# Designing a minibinder against an aromatic patch on an ECF sigma factor

A tryptophan sits on the helical surface of our target, an ECF-subfamily RNA polymerase sigma-70 factor from Bacteroidota. Phenylalanines and a tyrosine keep it company, with charged side chains nearby. Facing them is a 79-residue minibinder built from two helices. Every structure here is a prediction, and every binding outcome is computed from those structures rather than measured.

Target sequence: MAVIPLHEERELLGKTAERDQRAFKILYDKFSPKVYAHAFHLLHTEQLAEEMVQEVFFKIWRMDSGLLEINNLDAYLKTTTRNRCLNVIRRLMLDGKADKALTENYIEAHNETEEAIILNDTRNIINQALDLLPPQQKEVYRLCHQEGLKYEEVATKLNISINTVQTHMSRALKFLRNHLKNNSDIAAVLIVMKLF

Starting binder: DDDDDDDEKKAILKRIGELASEMWSKTLKIIEKKEDEKIEIKEENGDSDKIDKIEKIIKKLKKLNKILFRLFMSIASSQ

In silico complex, binder last:
Amino acid sequence: MAVIPLHEERELLGKTAERDQRAFKILYDKFSPKVYAHAFHLLHTEQLAEEMVQEVFFKIWRMDSGLLEINNLDAYLKTTTRNRCLNVIRRLMLDGKADKALTENYIEAHNETEEAIILNDTRNIINQALDLLPPQQKEVYRLCHQEGLKYEEVATKLNISINTVQTHMSRALKFLRNHLKNNSDIAAVLIVMKLF
Amino acid sequence: DDDDDDDEKKAILKRIGELASEMWSKTLKIIEKKEDEKIEIKEENGDSDKIDKIEKIIKKLKKLNKILFRLFMSIASSQ
């Protein structure tokens, strides 16, 4: 993978901020294969990965003077691509369009990337926190978040009111968030917030 | 003679590239508005026919943006 010297990268960002199309093309050619690979690794769909490349690079093109605030373009693109891809997966899951395989590929992809250590640490910290929950709060969390049951279904299964399910879930989520704040770095907290 | 024609062609292509990026930006805003409209319909009554129609429009607009991106990149390569 080609590395643009920092001074040359700075110059290209400056020219791109001034709407130099050739400078933008040079940045695109150097970095778009990596952006595509990251997006495809997470989304496992050529169409979605291609759309992600377009969105990331047109964001670059239209940032104007904001480009001058980028200290390391490679790091900026890696973070931006990852965050946008995770948002796409989250929206597909909320819309009922993400199948189980895409969700599993997302988890496996994190285990295979440089973020895998953070995700594993976050998962371990969540499991530790779950073991600290009162038994019924733990079971409500498991049924709602891990098995996907609706609050009404959990209430029926556990023979408790829907209000009690809501209270248990609220307390469990509050405890988990506080536990993560006390035991995790900021990146791990952001990953967990997407789970909730 | 030939140099003047090449400079004029590059200037025209540069203007077309700028227009493509402007159209892409405007089209993206329309896509976002349609995504918001879809959410409102789902919350109101979930009319599946209206949702399907909006999703078809979004798909066409995304196809247009793919074409605009390819056009821009082709022009940028020529500069």

Each variant makes one or more swaps in the best design so far and is compared with it. Swaps always refer to the binder.

## The aromatic patch and its rim

What happens with E18R in helix 1 and F72T in helix 2?

Result: a large predicted loss. Binder F72 rests against target Q21, F24, F58 and W61, while binder E18 only grazes target R19, Q21 and W61. The variant has no reliable docked structure. A small, polar threonine probably cannot replace the ring, and arginine may repel target R19, but their effects cannot be separated.

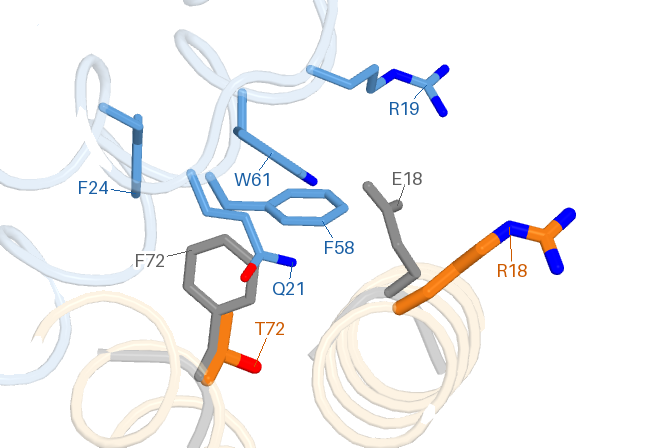
F72T and E18R near target R19, Q21, F24, F58 and W61, with old side chains in gray, new ones in orange and target residues in blue. The close-ups each come from a single predicted structure, whose polar contacts are dashed; the discussion ignores those that don't recur across predictions.

How does F69Y, in helix 2, fare?

Result: the variant is predicted to bind much more weakly. Binder F69 lies against target Y28, Q54 and F58. Tyrosine adds a hydrogen bond to target Y28, but both it and binder F72 lose touch with target F58, which meets binder S25 and L28 instead. The hydroxyl seems to disturb the aromatic packing by more than its hydrogen bond is worth.

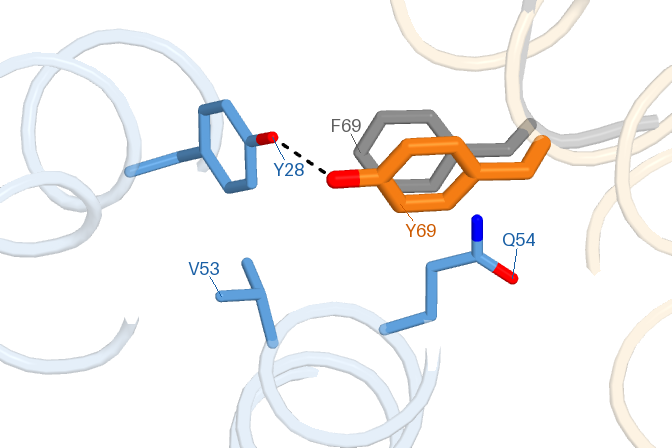
F69Y beside target Y28, V53 and Q54.

What about S21K together with A76Y?

Result: the pair is computed to be strongly unfavorable. Binder S21 hydrogen-bonds to target W61, and binder A76 tucks against target Q21. With both small residues enlarged, the binder cannot be placed with confidence. Crowding at either position is a plausible cause.

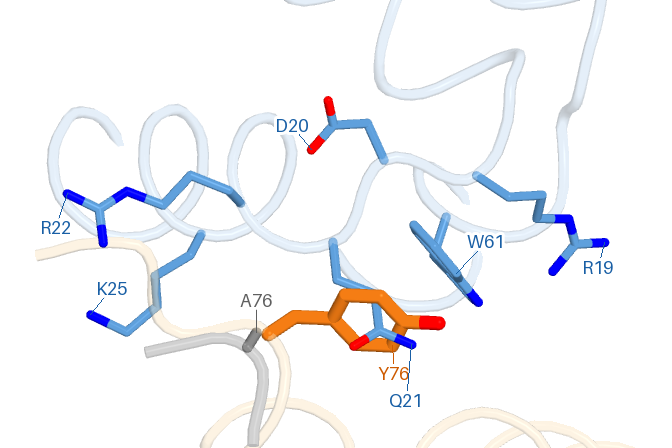
A76Y among target R19, Q21, R22, K25 and W61.

What do E32N and M73I do, one in each helix?

Result: a predicted gain, and both swaps are carried forward. Binder M73 contacts target F24, K25 and Y28; the shorter, branched isoleucine keeps only K25 and Y28. Binder E32 has no stable partner, and asparagine just brushes target R91. These contacts do not explain the gain or show which swap supplies it.

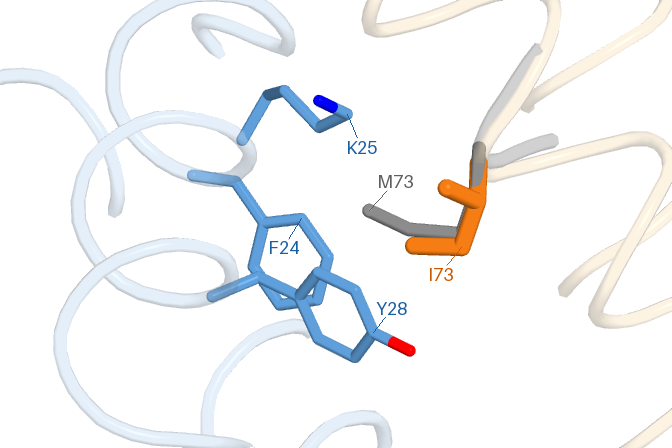
M73I next to target F24, K25 and Y28.

How does F69Y behave alongside I75T?

Result: binding is predicted to be far weaker. No dependable complex emerges to replace the one with binder F69 against target Y28, Q54 and F58. Binder I75 only skims target Q21, and since F69Y alone gives a large predicted loss, the tyrosine may be explanation enough.

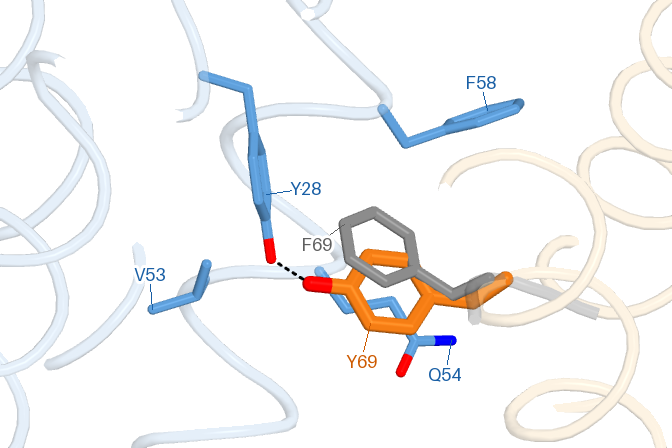
F69Y with target Y28, V53, Q54 and F58.

What is the effect of F72Y?

Result: this single swap brings a large predicted loss. Phenylalanine nestles among target Q21, F24, F58 and W61, but with tyrosine the binder's position becomes uncertain. The only difference is a hydroxyl, which suggests that this mostly hydrophobic site lacks either the room or a polar partner for it.

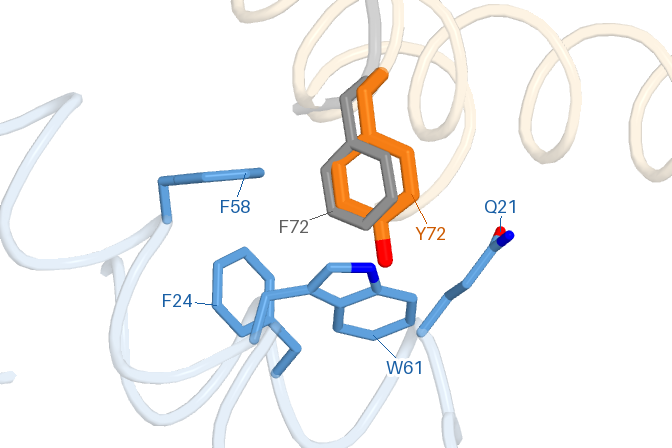
F72Y amid target Q21, F24, F58 and W61.

What comes of pairing E35D with A76D?

Result: the combination is computed to be very unfavorable, and it yields no convincing binding geometry. Beforehand, binder E35 leans on target R91 near the like-charged D95, and binder A76 sits against target Q21. Aspartate at 76 would put a charge in a close-packed spot, a likely cost, though E35D may contribute.

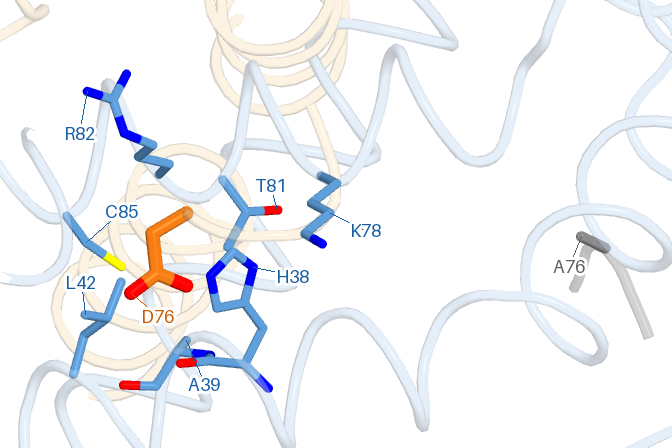
A76D with target residues including H38, K78 and R82.

## The acidic stripe

How do K62L and I75P, both in helix 2, turn out?

Result: the design is predicted to bind much more weakly. Binder K62 lies along target E51 and forms a salt bridge with it, which leucine cannot do. Binder I75 hardly meets the target, but proline lacks the backbone NH that a helix needs. Either swap could explain why the prediction settles on no clear arrangement.

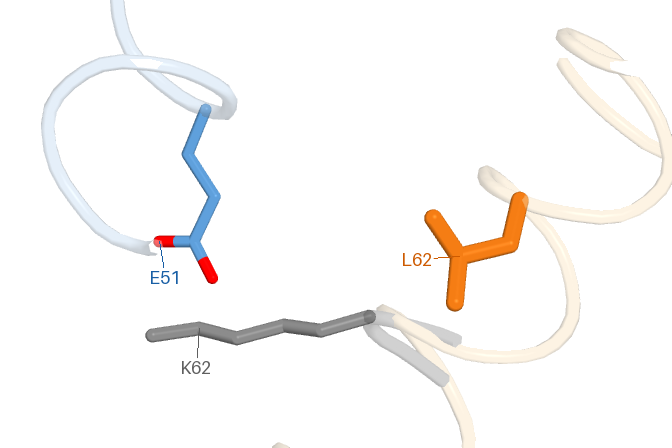
K62L opposite target E51.

What does L28R do in helix 1?

Result: it is predicted to bind more tightly, so R28 joins the best design so far. Leucine merely rests on target E55. Arginine keeps that contact and adds a salt bridge, while binder E35 no longer sits close to the like-charged target D95. A long, positive side chain appears to suit this row of target glutamates, offering both packing and the opposite charge.

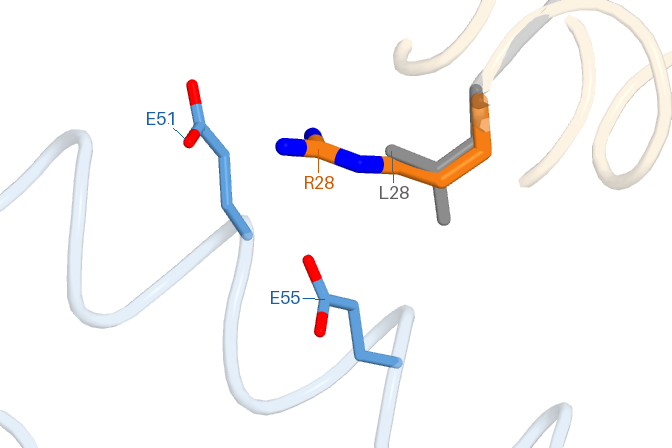
L28R near target E51 and E55.

And K62R?

Result: predicted binding is essentially unchanged, and the binder keeps K62. Arginine reproduces lysine's packing and salt bridge with target E51, so either positive residue seems to serve. Elsewhere, binder E18 meets target W61 and binder I39 meets target D95, while binder S21 loses its hydrogen bond to W61.

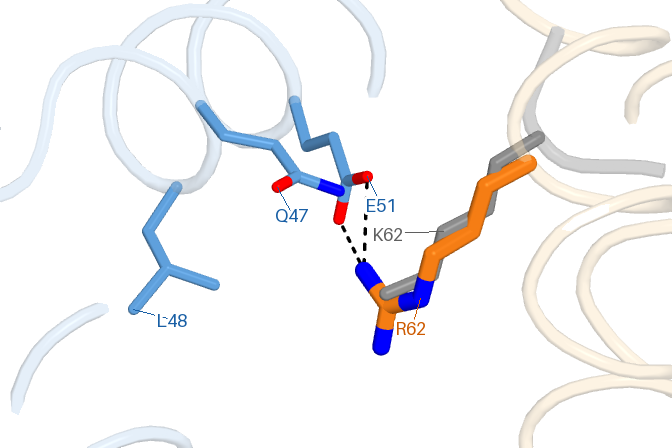
K62R beside target Q47, L48 and E51.

## Around target Q21 and W61

How does F72M compare?

Result: the swap is computed to be highly unfavorable. Methionine still reaches target F24, F58 and W61 but misses Q21, and the hydrogen bond between binder K14 and Q21, made through the backbone, disappears. New contacts from binder F69, I73 and Q79 do not compensate. Being hydrophobic is apparently not enough at 72; the flat, rigid ring seems to matter.

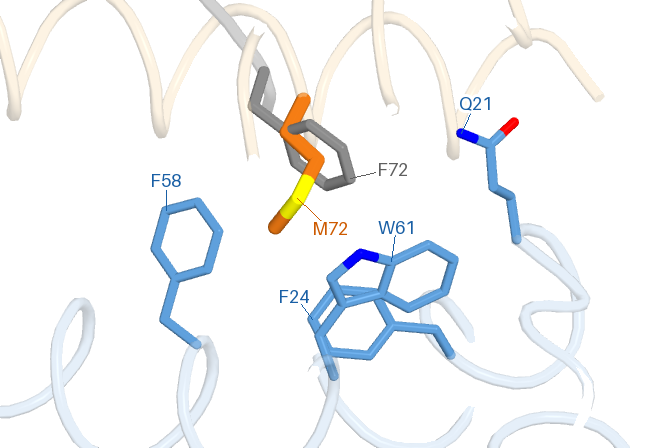
F72M against target Q21, F24, F58 and W61.

What happens when E43L, E44Y, F72L and A76L arrive together?

Result: a large predicted loss, with no trustworthy model of the complex. Binder E43 and E44 have no lasting target contacts to give up. Suspicion therefore falls on losing the binder's F72 ring from the aromatic patch and enlarging its A76 beside target Q21, although this variant isolates neither.

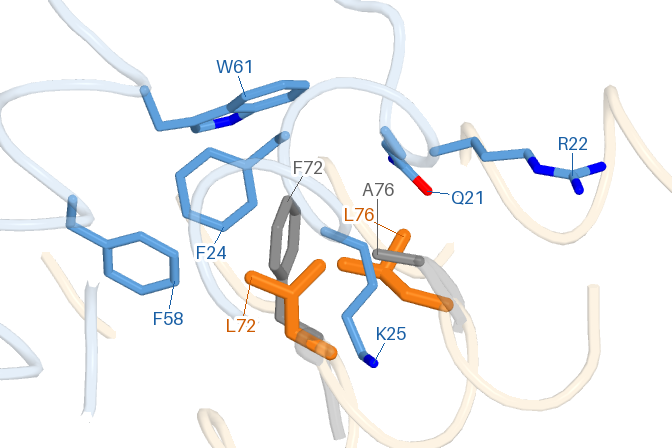
F72L and A76L near target Q21, F24, K25, F58 and W61.

What does A76M do by itself?

Result: the variant is predicted to bind more weakly. Alanine touches only target Q21, whereas methionine also reaches F24, K25 and W61. Despite that reach, binder K14 and S21 lose their hydrogen bonds to target Q21 and W61, respectively, and binder F72 parts from Q21. The bulkier residue seems to make its contacts at its neighbors' expense.

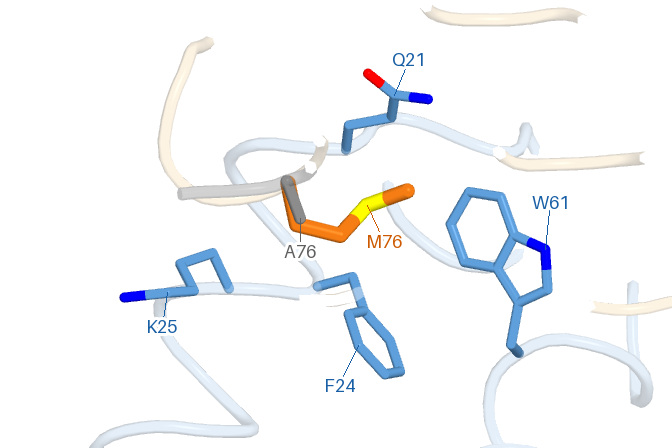
A76M among target Q21, F24, K25 and W61.

What about the set E35K, N45I, K66E and F72D?

Result: predicted binding is far weaker, and the docking is unresolved. F72D offers a charge to the target's aromatic patch, and K66E turns a salt-bridge partner of target E50 into a like charge. Binder E35 only grazes target R91, and N45, in the loop, has no steady partner. The swaps at 66 and 72 look the likeliest causes.

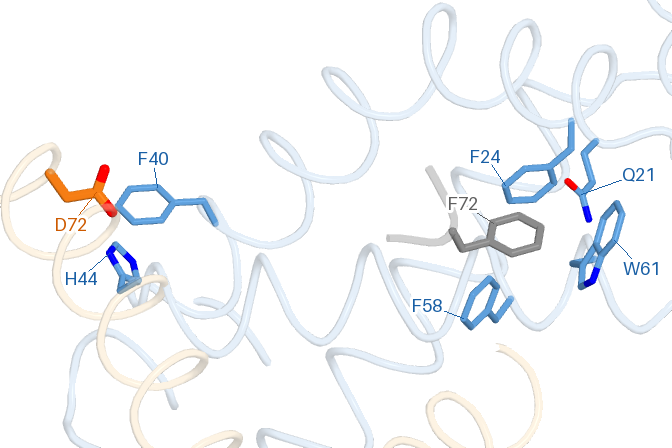
F72D with target residues including Q21, F24, F58 and W61.

## Helix 1 and the charged flank

How does K42R fare in combination with A76M?

Result: a predicted loss. Binder K42 sits near the like-charged target K97. Arginine stays there too, but adds packing and a salt bridge with target D95, plus a backbone-mediated hydrogen bond with target S170. Methionine at 76 again comes with lost contacts to target Q21 and W61. The outcome resembles A76M alone, so K42R offers no evident rescue.

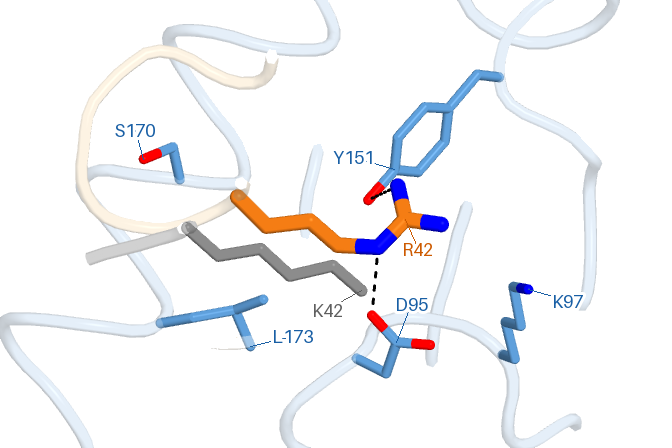
K42R near target D95, K97 and S170.

What follows from E43L with K62E?

Result: the variant is predicted to bind much more weakly. Binder position 43 has no stable target contact before or after. At binder position 62, the salt bridge to target E51 gives way to neighboring negative charges, the likely source of the loss. A new hydrogen bond from binder S25 to target R62 does not make up for it.

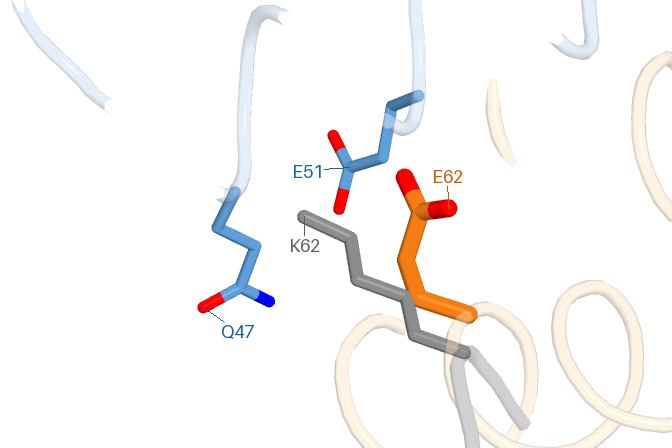
K62E facing target Q47 and E51.

How do S25F, E35L, N65A and L68F work as a group?

Result: together they are computed to be favorable, and all are kept. Binder S25 scarcely reaches target R62, but phenylalanine lies against both R62 and F58, extending the aromatic cluster. Leucine at 35 turns a glancing contact with target R91 into real packing. Binder position 65 still just brushes target Q54, 68 has no steady partner, and binder R28 no longer packs against target E55. The added nonpolar contact is a plausible explanation, but no swap can be credited individually.

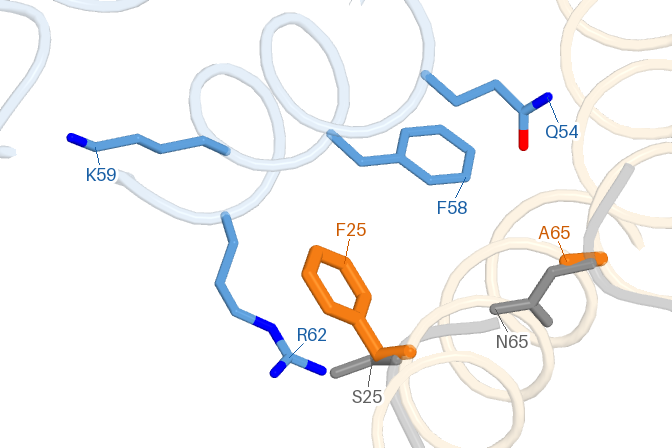
S25F and N65A near target Q54, F58, K59 and R62.

What does E43D do?

Result: there is no appreciable predicted change, and the binder keeps E43. Neither glutamate nor the shorter aspartate holds a contact with the target, which fits a position outside the working interface.

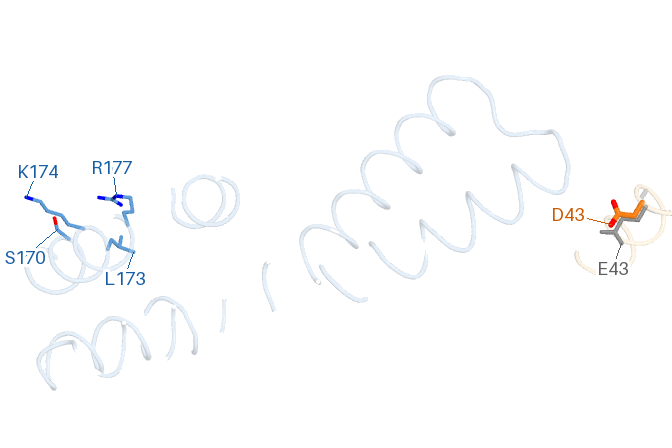
E43D with target S170, L173, K174 and R177.

## The whole interface

The best design overall carries S25F, L28R, E32N, E35L, N65A, L68F and M73I. It is predicted to bind far more tightly than the start, and its interface is modelled with confidence.

Final binder: DDDDDDDEKKAILKRIGELASEMWFKTRKIINKKLDEKIEIKEENGDSDKIDKIEKIIKKLKKLAKIFFRLFISIASSQ

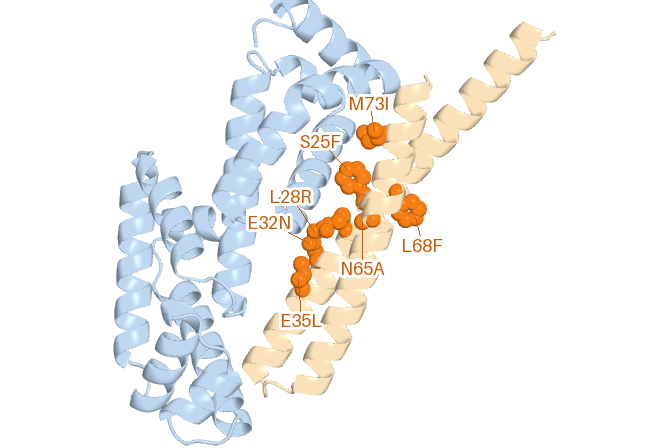
The final complex, with the target in pale blue, the binder in pale orange and side chains that differ from the start as orange spheres.

## What this target wants

The predictions favor phenylalanine at binder positions 69 and 72, set against target F24, Y28, F58 and W61. Even tyrosine is computed to be very unfavorable at either position, as is methionine at 72. Binder W24, F25 and I73 surround this core, though W24 is never varied and the other two arrive with companion swaps.

Near target Q21 and W61, the predictions favor staying small: alanine at binder position 76 and, on thinner evidence, serine at 21. Extra bulk at 76 can add contacts and still weaken predicted binding.

Along target E50, E51 and E55, they favor positive charge: arginine at binder position 28, lysine or arginine at 62, and probably lysine at 66. On the flank, the final model has binder N32, L35 and D36 meeting target R91, and binder K38 and K42 pairing with target D95. The things to avoid are polar groups in the aromatic core, crowding beside target Q21, and acidic side chains facing the target's glutamates.